# A minibinder against a DUF2262 domain-containing protein

A phenylalanine sits in a loop just past the end of a helix in our target, a DUF2262 domain-containing protein from Bacillales. Other aromatic residues lie around it, and nearby runs a strand whose backbone pairs with the first strand of a 67-residue minibinder. All structures and changes in binding described here are computed, not measured.

The target sequence: MINFEDILHKRLVLSRPLSKNEAEKLNLTNTYFGDEEENSLPKQWFCSIDIEDWKDVEIFVQGNMEKPNEKFIEMAGKILDNFQQHLSRALKYLKEFFPTQEVENYDLSAISFGKLINFDDYLFKGFTIAFIYGDYPYAFQFKVKFKENGWPIGFEGGPL

The starting binder: MPFDIKVETDKDGVVSVKINGKKKEVGEYDPLEAPRFWEKDEDGNVIDESILDPETGTIRTERKTEQ

The predicted pose of the binder on its target:
């Protein structure tokens, strides 16, 4: 029995913090610019794991300089325990907008857990599942945004 | 020019779309083709149409003629 929460506790390492420009690109500016620059920027903790037949899936978990956030690790464990369900929901959500794009051409690239922001500037706990569609030089990235409860609420996309 | 598309579905199922920060509506003309997005004026007339172009990795926007 795979225990993803335990794997994340053991393997997550501090990655490079998000810059102000990177946070703005992800529409996380209000969350990332608190009272102090160092403390207002979330830190990303990173590892690569195998999930079923998917190899070297990049996992990101928000936290501080000392450790990944324990609640986001707990959420990640629950979401990854039911990964096929969440993957299916992400692909169905994208299919509603891109019915001519074939499901098998979406290549899973990364999953990120932490606080997200919606179009109304409300902060919520959630995650994104990121895909690459197509091949170089005309590949697209699609990030499906989820609430913590495992329901998709949107996506962001663009060229790599 | 690279583009960023952002989509949200609210709790009531209403879909909001932004392309490079501009609000768009989802097209209804042909679900078997590339997705289409529209900008409309205050009267509901389509003033441009945006189509995702996978060959170039861009959204191609074509102004609809009122002209």
């Amino acid at each position: 029995m795979i225990n993803f929460e335990d794997i994340l506790h053991k393997r997550l390492v501090l990655s490079r913090p998000l810059s102000k420009n990177e946070a703005e690109k992800l529409n996380l500016t209000n969350t990332y610019f608190g009272d102090e620059e160092e403390n207002s920027l979330p830190k990303q903790w990173f590892c690569s794991i195998d999930i079923e037949d998917w190899k070297d899936v990049e996992i990101f978990v928000q936290g501080n300089m000392e450790k990944p956030n324990e609640k986001f690790i707990e959420m990640a464990g629950k979401i990854l325990d039911n990964f096929q369900q969440h993957l299916s929901r992400a692909l169905k959500y994208l299919k509603e907008f891109f019915p001519t794009q074939e499901v098998e051409n979406y290549d899973l690239s990364a999953i990120s857990f932490g606080k997200l922001i919606n179009f109304d500037d409300y902060l919520f706990k959630g995650f994104t599942i990121a895909f690459i569609y197509g091949d170089y030089p005309y590949a697209f990235q699609f990030k499906v945004k989820f609430k913590e409860n495992g329901w998709p609420i949107g996506f962001e996309g663009g060229p790599l | 020019m690279p583009f960023d598309i952002k989509v949200e579905t609210d709790k009531d199922g209403v879909v909001s779309v932004k392309i490079n920060g501009k609000k768009k509506e989802v097209g209804e003309y042909d679900p078997l083709e590339a997705p289409r997005f529209w900008e409309k004026d205050e009267d509901g007339n389509v003033i441009d149409e945006s189509i995702l172009d996978p060959e170039t990795g861009t959204i191609r926007t074509e102004r609809k003629t009122e002209q």

Each candidate carries one or two binder mutations and is compared with the current lead, which at first is the starting binder.

## The loops facing target F98

Versus the current lead, P35->Y is predicted to bind about equally well. The binder's loop proline rests against that loop phenylalanine, target F98, whereas the tyrosine lies against target F97 next door. It looks like an even exchange of aromatic partners, and the proline stays.

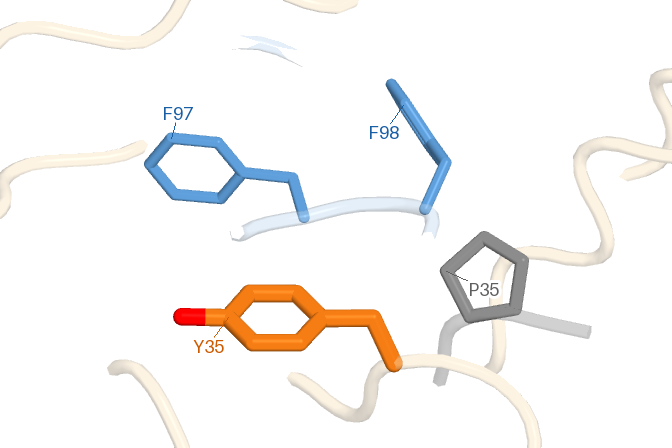
P35->Y beside target F97 and F98, with the old side chain in gray, the new one in orange and target residues in blue. These views use one predicted model apiece and draw its polar contacts as dashes; the text goes by what most predictions agree on, which may be fewer bonds.

The P54->V candidate is modelled as binding more strongly than the current lead. The proline, in another binder loop, only grazes target Y138 and F140. Valine settles among target F98, Q101, Y133, F140 and F142. A compact, branched hydrocarbon suits such an aromatic patch, and burying those ring surfaces is the likely source of the gain. This candidate becomes the current lead.

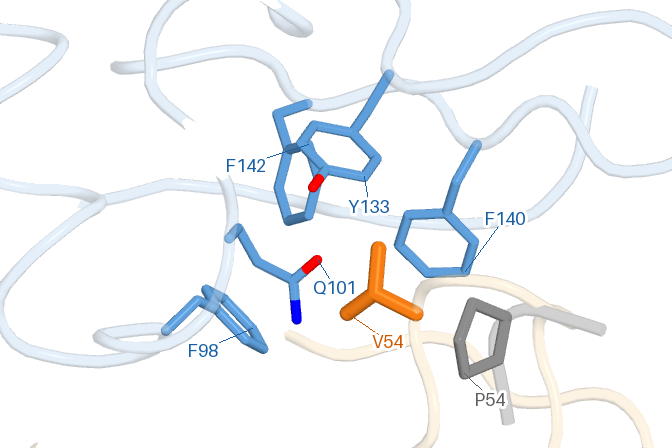
P54->V among target F98, Q101, Y133, F140 and F142.

## The first strand and the surrounding contacts

With T9->K, predicted affinity falls below that of the current lead. In the binder's first strand, threonine both leans on target Y93 and hydrogen-bonds to it. Lysine keeps the backbone hydrogen bond to target I153 but loses the tyrosine, which suggests that a short hydroxyl-bearing side chain fits here better than a long charged one. T9 is retained.

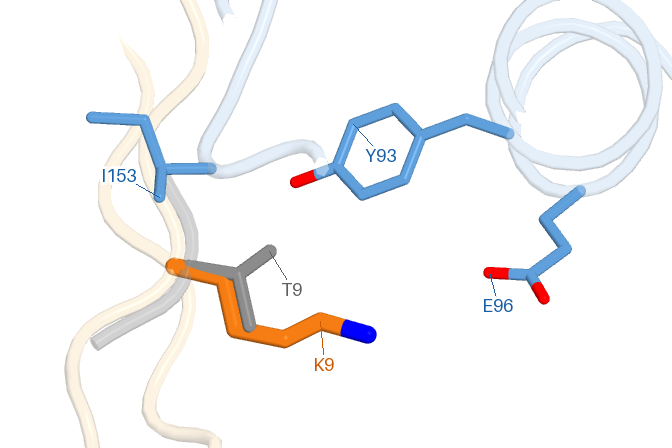
T9->K with target Y93, E96 and I153.

Carrying E8->K, the binder forms a computed interaction that roughly matches that of the current lead. Either side chain at this first-strand position lies along target N118 and F119, although only glutamate hydrogen-bonds to the F119 backbone. Reversing the charge seems to cost little, perhaps because both residues offer a slim, flexible stalk. The lead is unchanged.

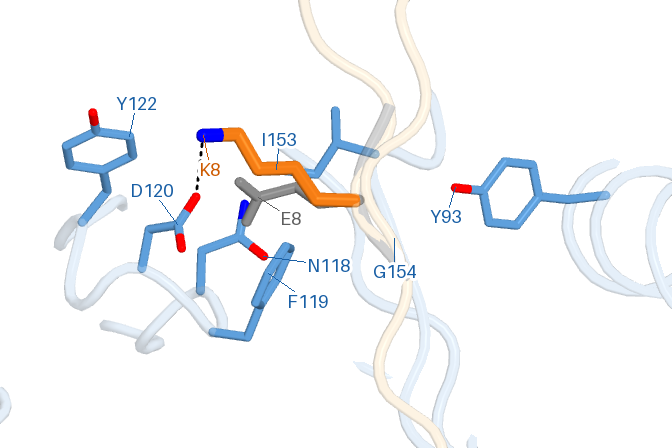
E8->K with nearby target residues, including N118, F119 and D120.

Together, T9->K and V15->K are expected to impair binding. In the lead, binder T9 engages target Y93 and I153, while V15, on the binder's second strand, sits against target F97. Neither lysine holds a lasting contact, and the binder adopts a different pose. T9->K is unfavorable even alone, so the share due to V15->K is uncertain. Neither is kept.

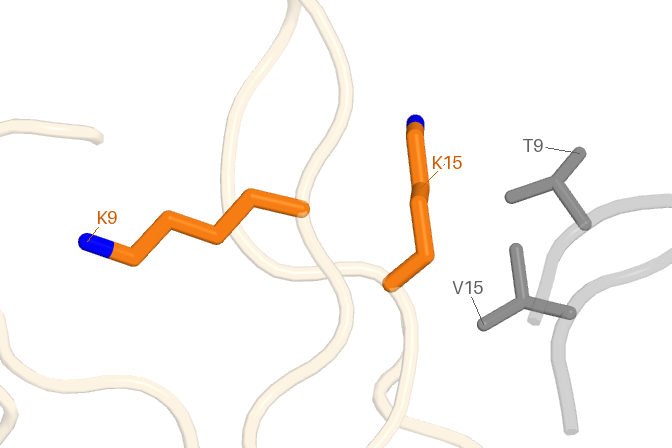
T9->K and V15->K, with the old binder superimposed on the new pose.

Against the current lead, the candidate with A34->L and L52->V wins on predicted affinity. The binder's loop alanine brushes target T100, and the leucine replacing it finds no stable partner on the target. On the binder's fifth strand, V52 preserves the contact with target F98 and adds F140. Binder F3 also moves, leaving target F140 for Q141, K143 and E156. The valine offers the more visible explanation, but neither mutation is tested alone, and both go into the new lead.

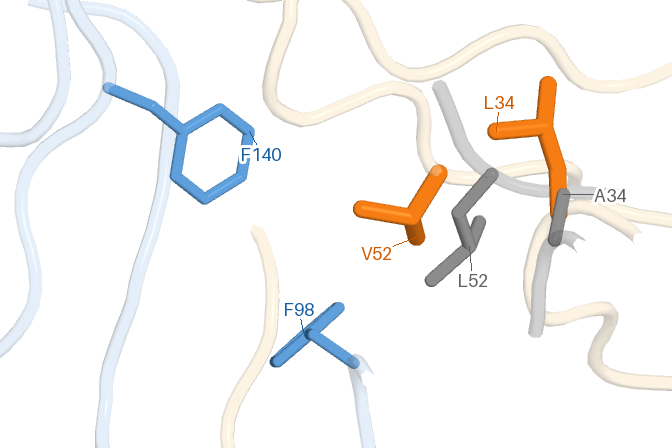
L52->V and A34->L, with target F98 and F140.

Compared with this lead, E8->W is predicted to bind worse. Tryptophan still meets target N118 and F119 and also reaches F124 and I153. It gives up the hydrogen bond to the F119 backbone, as well as a salt bridge that glutamate makes with target K145 in this lead, and binder I59 comes off target P159. Since lysine is tolerated in the earlier lead, the ring's bulk may matter more than the missing charge. E8 stays.

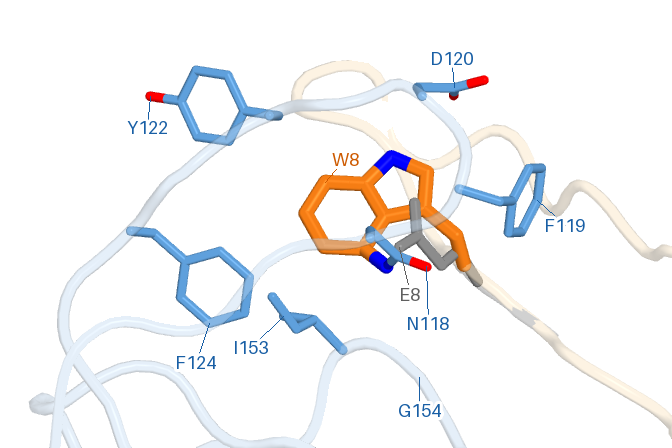
E8->W near target N118, F119, F124 and I153.

The candidate combining F3->I and V52->W binds far less strongly than the current lead in the prediction. Binder F3, in the N-terminal loop, normally lies across target Q141, K143, E156 and G157, while V52 meets target F98 and F140. The double mutant cannot be placed reliably on the target. Losing a broad ring at one site or crowding the other could each be responsible, and the pair is dropped.

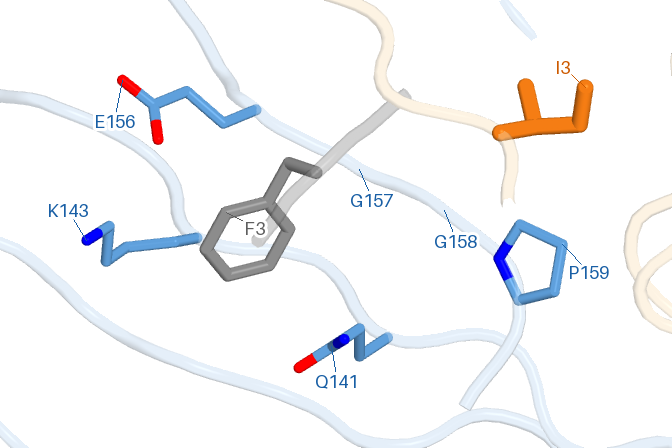
F3->I near target Q141, K143, E156 and G157, with the variant superimposed on the earlier design's pose.

## Along the first and second strands

For K18->Y, computed affinity is lower than for the current lead. Both side chains reach from the binder's second strand to target F119, so the contacts do not explain the loss. The lysine remains.

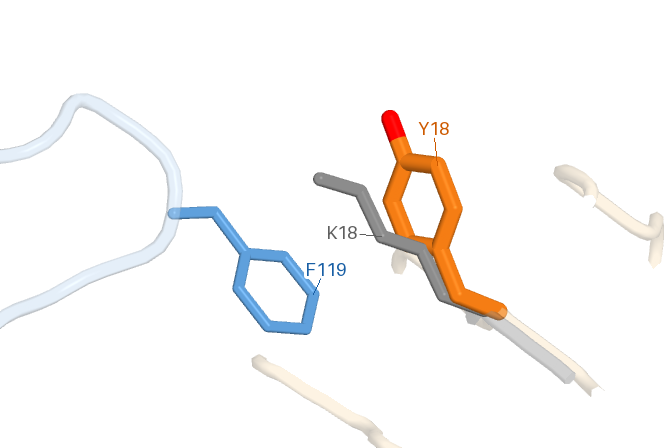
K18->Y beside target F119.

With V17->E, the binder's predicted interaction is far weaker than that of the current lead. This second-strand valine hardly reaches target F119, yet replacing it leaves no dependable model of the complex. Valine favors strands and may support the binder's own fold, a job for which a charged glutamate is poorly suited. The mutation is set aside.

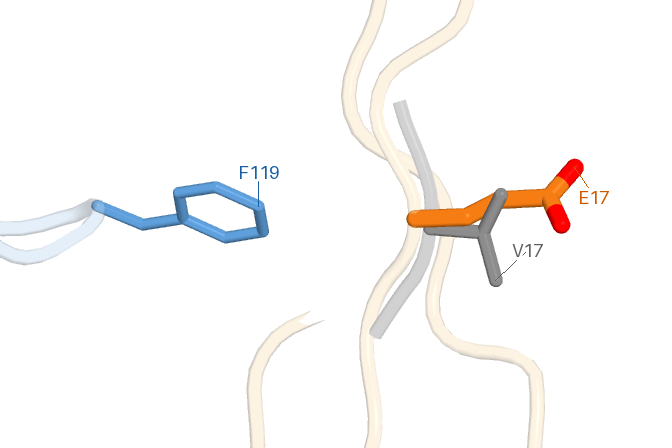
V17->E beside target F119.

I5->R is expected to impair binding severely. Isoleucine, in the binder's first strand, covers target F155 and G157 while its backbone hydrogen-bonds to G157. With arginine, no convincing binding arrangement emerges. Putting a long, charged side chain on this nonpolar surface plausibly disrupts the strand pairing, and I5 is kept.

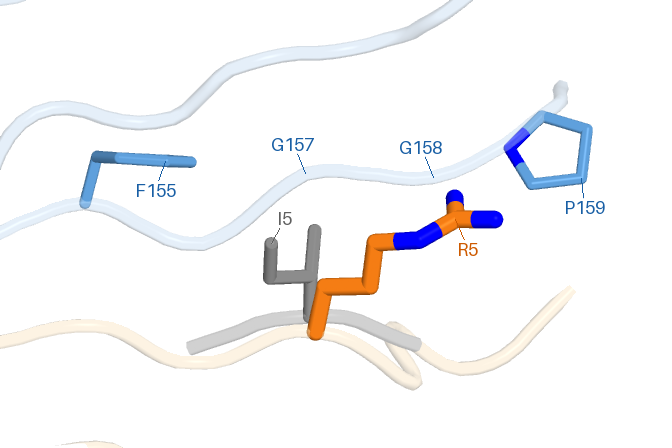
I5->R with target F155, G157, G158 and P159.

## The rim of the aromatic patch

Against the current lead, G57->P loses heavily on predicted affinity. The glycine, in the binder's sixth strand, only skims target Y138, A139, F140 and P159, and the proline candidate has no well-defined position on the target. Proline restricts the backbone and lacks an amide hydrogen, so it may distort the neighboring loop that presents binder V54. The glycine stays.

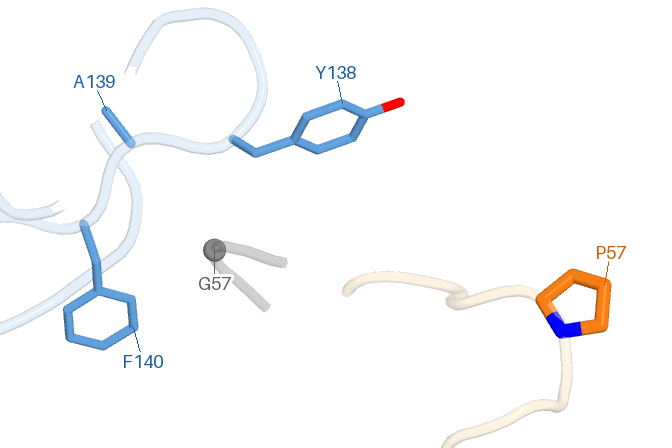
G57->P near target Y138, A139 and F140, with the variant superimposed on the earlier design's pose.

Tried again in the current lead, P35->Y is now predicted to bind worse. The tyrosine keeps the proline's contact with target F98, adds P99, and hydrogen-bonds to T100 and Q101. Binder E33 also meets target T100, and binder F3 swings from target Q141, K143 and E156 to F140 and P159. The added contacts do not account for a loss, though hydrogen bonds at an exposed rim may merely replace those made with water. Tyrosine helps in neither background and is not adopted.

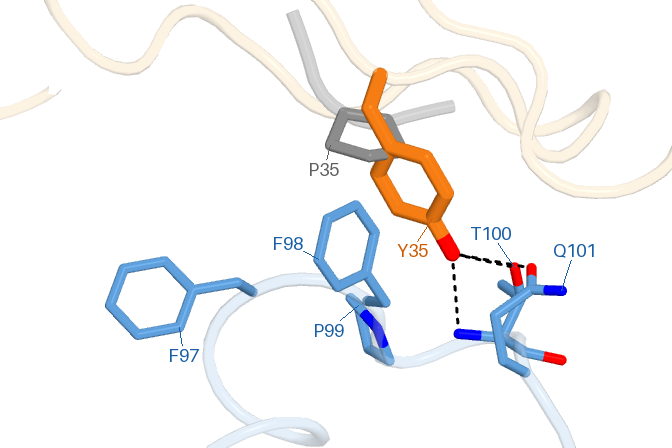
P35->Y with target F97, F98, P99, T100 and Q101.

The T56->F candidate is modelled as binding far less strongly than the current lead. The binder's loop threonine makes only glancing contact with target Y138. Phenylalanine reaches target F98, Q101, Y133, F140 and F142, the pose shifts, and binder F3 makes the same swing as in the previous candidate. The new ring's partners are exactly those of binder V54 in the lead, so it probably competes for a site already filled. T56 is retained.

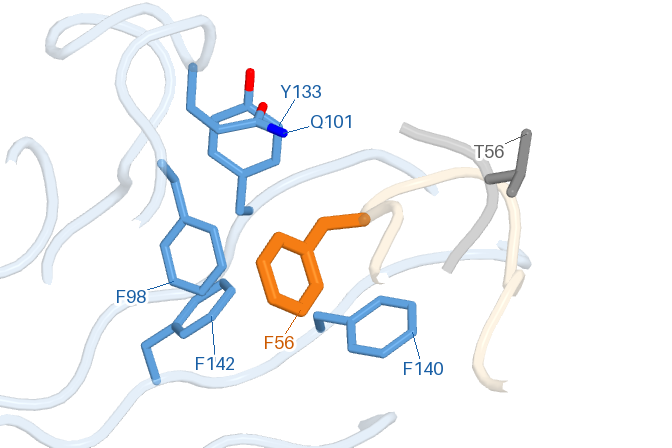
T56->F among target F98, Q101, Y133, F140 and F142, with the old binder superimposed on the new pose.

## The N-terminal segment and the loop around binder position 54

With D4->N, predicted affinity stays about level with the current lead. This loop position keeps its backbone hydrogen bond to target G157 and loses its contact with P159. Neither that contact nor the aspartate's charge appears to contribute much, and the lead stands.

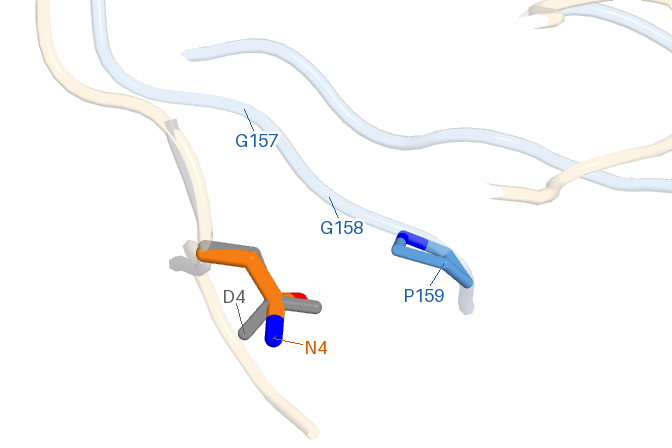
D4->N beside target G157, G158 and P159.

Carrying P2->L and K6->N, the binder has a computed interaction about as strong as the current lead's. In the N-terminal loop, leucine gives up the proline's contact with target L28. In the first strand, asparagine still touches target F119 but loses E156, while binder D4 picks up target G158. The lost contacts seem dispensable, unless the two mutations offset each other. Neither is carried forward.

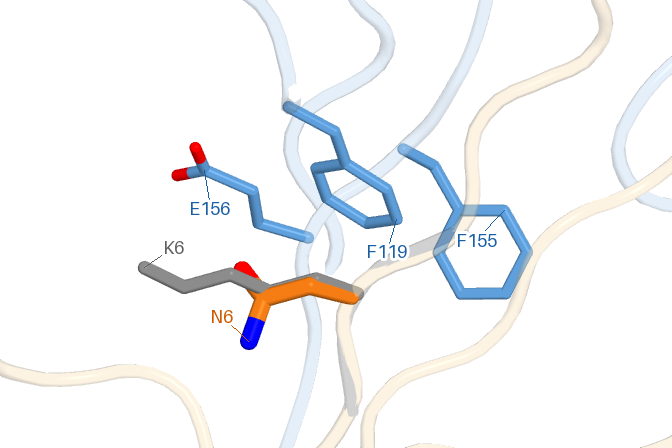
K6->N with target F119, F155 and E156.

The combination of I5->T and G57->Y is expected to weaken binding greatly. The binder takes up another pose, in which T5 has lost the isoleucine's hold on target F155 and G157, backbone hydrogen bond included. Binder Y57 rests on target P159, which the glycine only approached. The result agrees with the earlier substitutions at both positions, although it cannot be assigned to either. The pair is discarded.

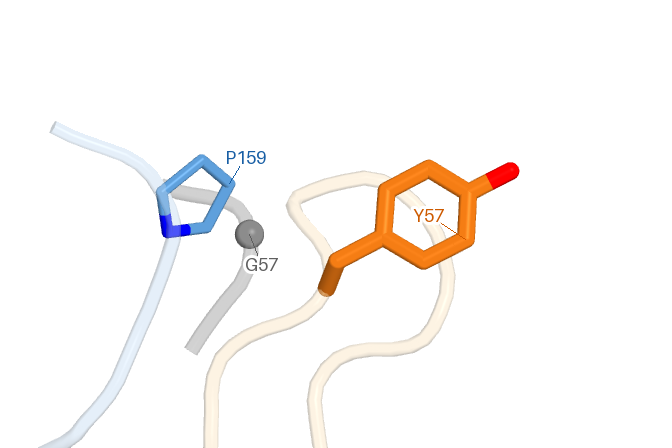
G57->Y beside target P159, with the old binder superimposed on the new pose.

Against the current lead, V54->Y loses on modelled affinity. Tyrosine retains target F98, Q101, Y133 and F140, and it adds hydrogen bonds to the T100 side chain and to the backbone of T100 and Q101. However, it no longer touches target F142, and binder E55 loses its hydrogen bond to target Q101. Taken with the original proline, this suggests a site that selects for shape: proline engages too little, while tyrosine is too large to sit as valine does. V54 stays.

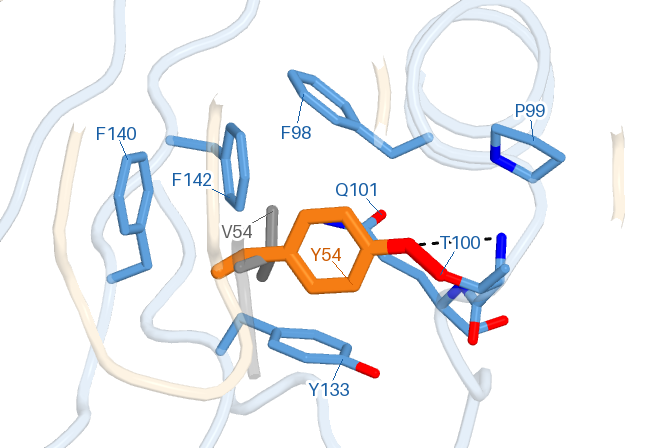
V54->Y among target F98, T100, Q101, Y133, F140 and F142.

Versus the current lead, D4->I is predicted to bind better. Aspartate touches target P159 and makes a backbone hydrogen bond to G157, whereas isoleucine merely brushes G157. Next to it, binder F3 leaves target Q141, K143 and E156 for the less polar F140 and P159. That move also occurs in losing candidates, so the contacts do not fully explain the gain. Because asparagine makes little difference here, isoleucine's branched, nonpolar shape is a likelier cause than removal of the charge. The mutation is kept.

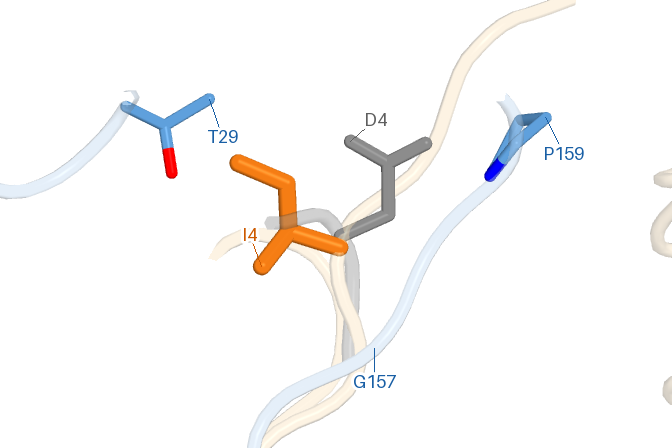
D4->I with target T29, G157 and P159.

## The whole interface

The best design overall carries D4->I, A34->L, L52->V and P54->V, and it is predicted to bind far better than the starting binder. Its interface is modelled with confidence.

Its sequence: MPFIIKVETDKDGVVSVKINGKKKEVGEYDPLELPRFWEKDEDGNVIDESIVDVETGTIRTERKTEQ

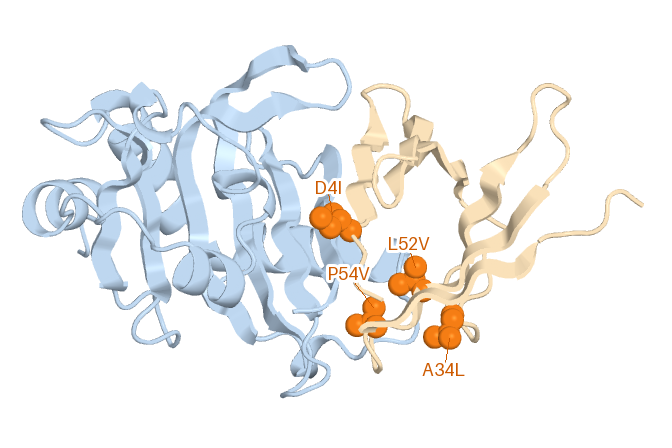
The final complex, with the target in pale blue, the binder in pale orange and the side chains that differ from the start as orange spheres.

The predictions favor a binder that holds this target in two places. One is the target strand from I153 to G157, which pairs with the backbone of binder I5, V7 and T9. Here the favored design has branched nonpolar side chains at positions 5 and 7 against target F155, and a threonine at 9 to hydrogen-bond with target Y93. Binder V7 and V15 cover target F97, while binder K6, E8, S16 and K18 surround target F119. Position 8 accepts a flexible side chain of either charge, but tryptophan there and tyrosine at 18 are disfavored.

The other is the aromatic patch of target F98, Y133, F140 and F142. The predictions favor a compact valine at binder position 54, with proline at 35 against target F98 and binder E55 hydrogen-bonding to target Q101 and Y133. They also favor binder L34 and V52 as a pair, and isoleucine at 4, beside the F3 that rests on target F140 and P159.

They argue against long charged side chains at binder positions 5 and 9, and against aromatic rings at 35, 54 or 56, even where those rings add contacts. Binder V17 and G57 are also best left alone: they scarcely meet the target, but may maintain the shape that brings the other residues to it.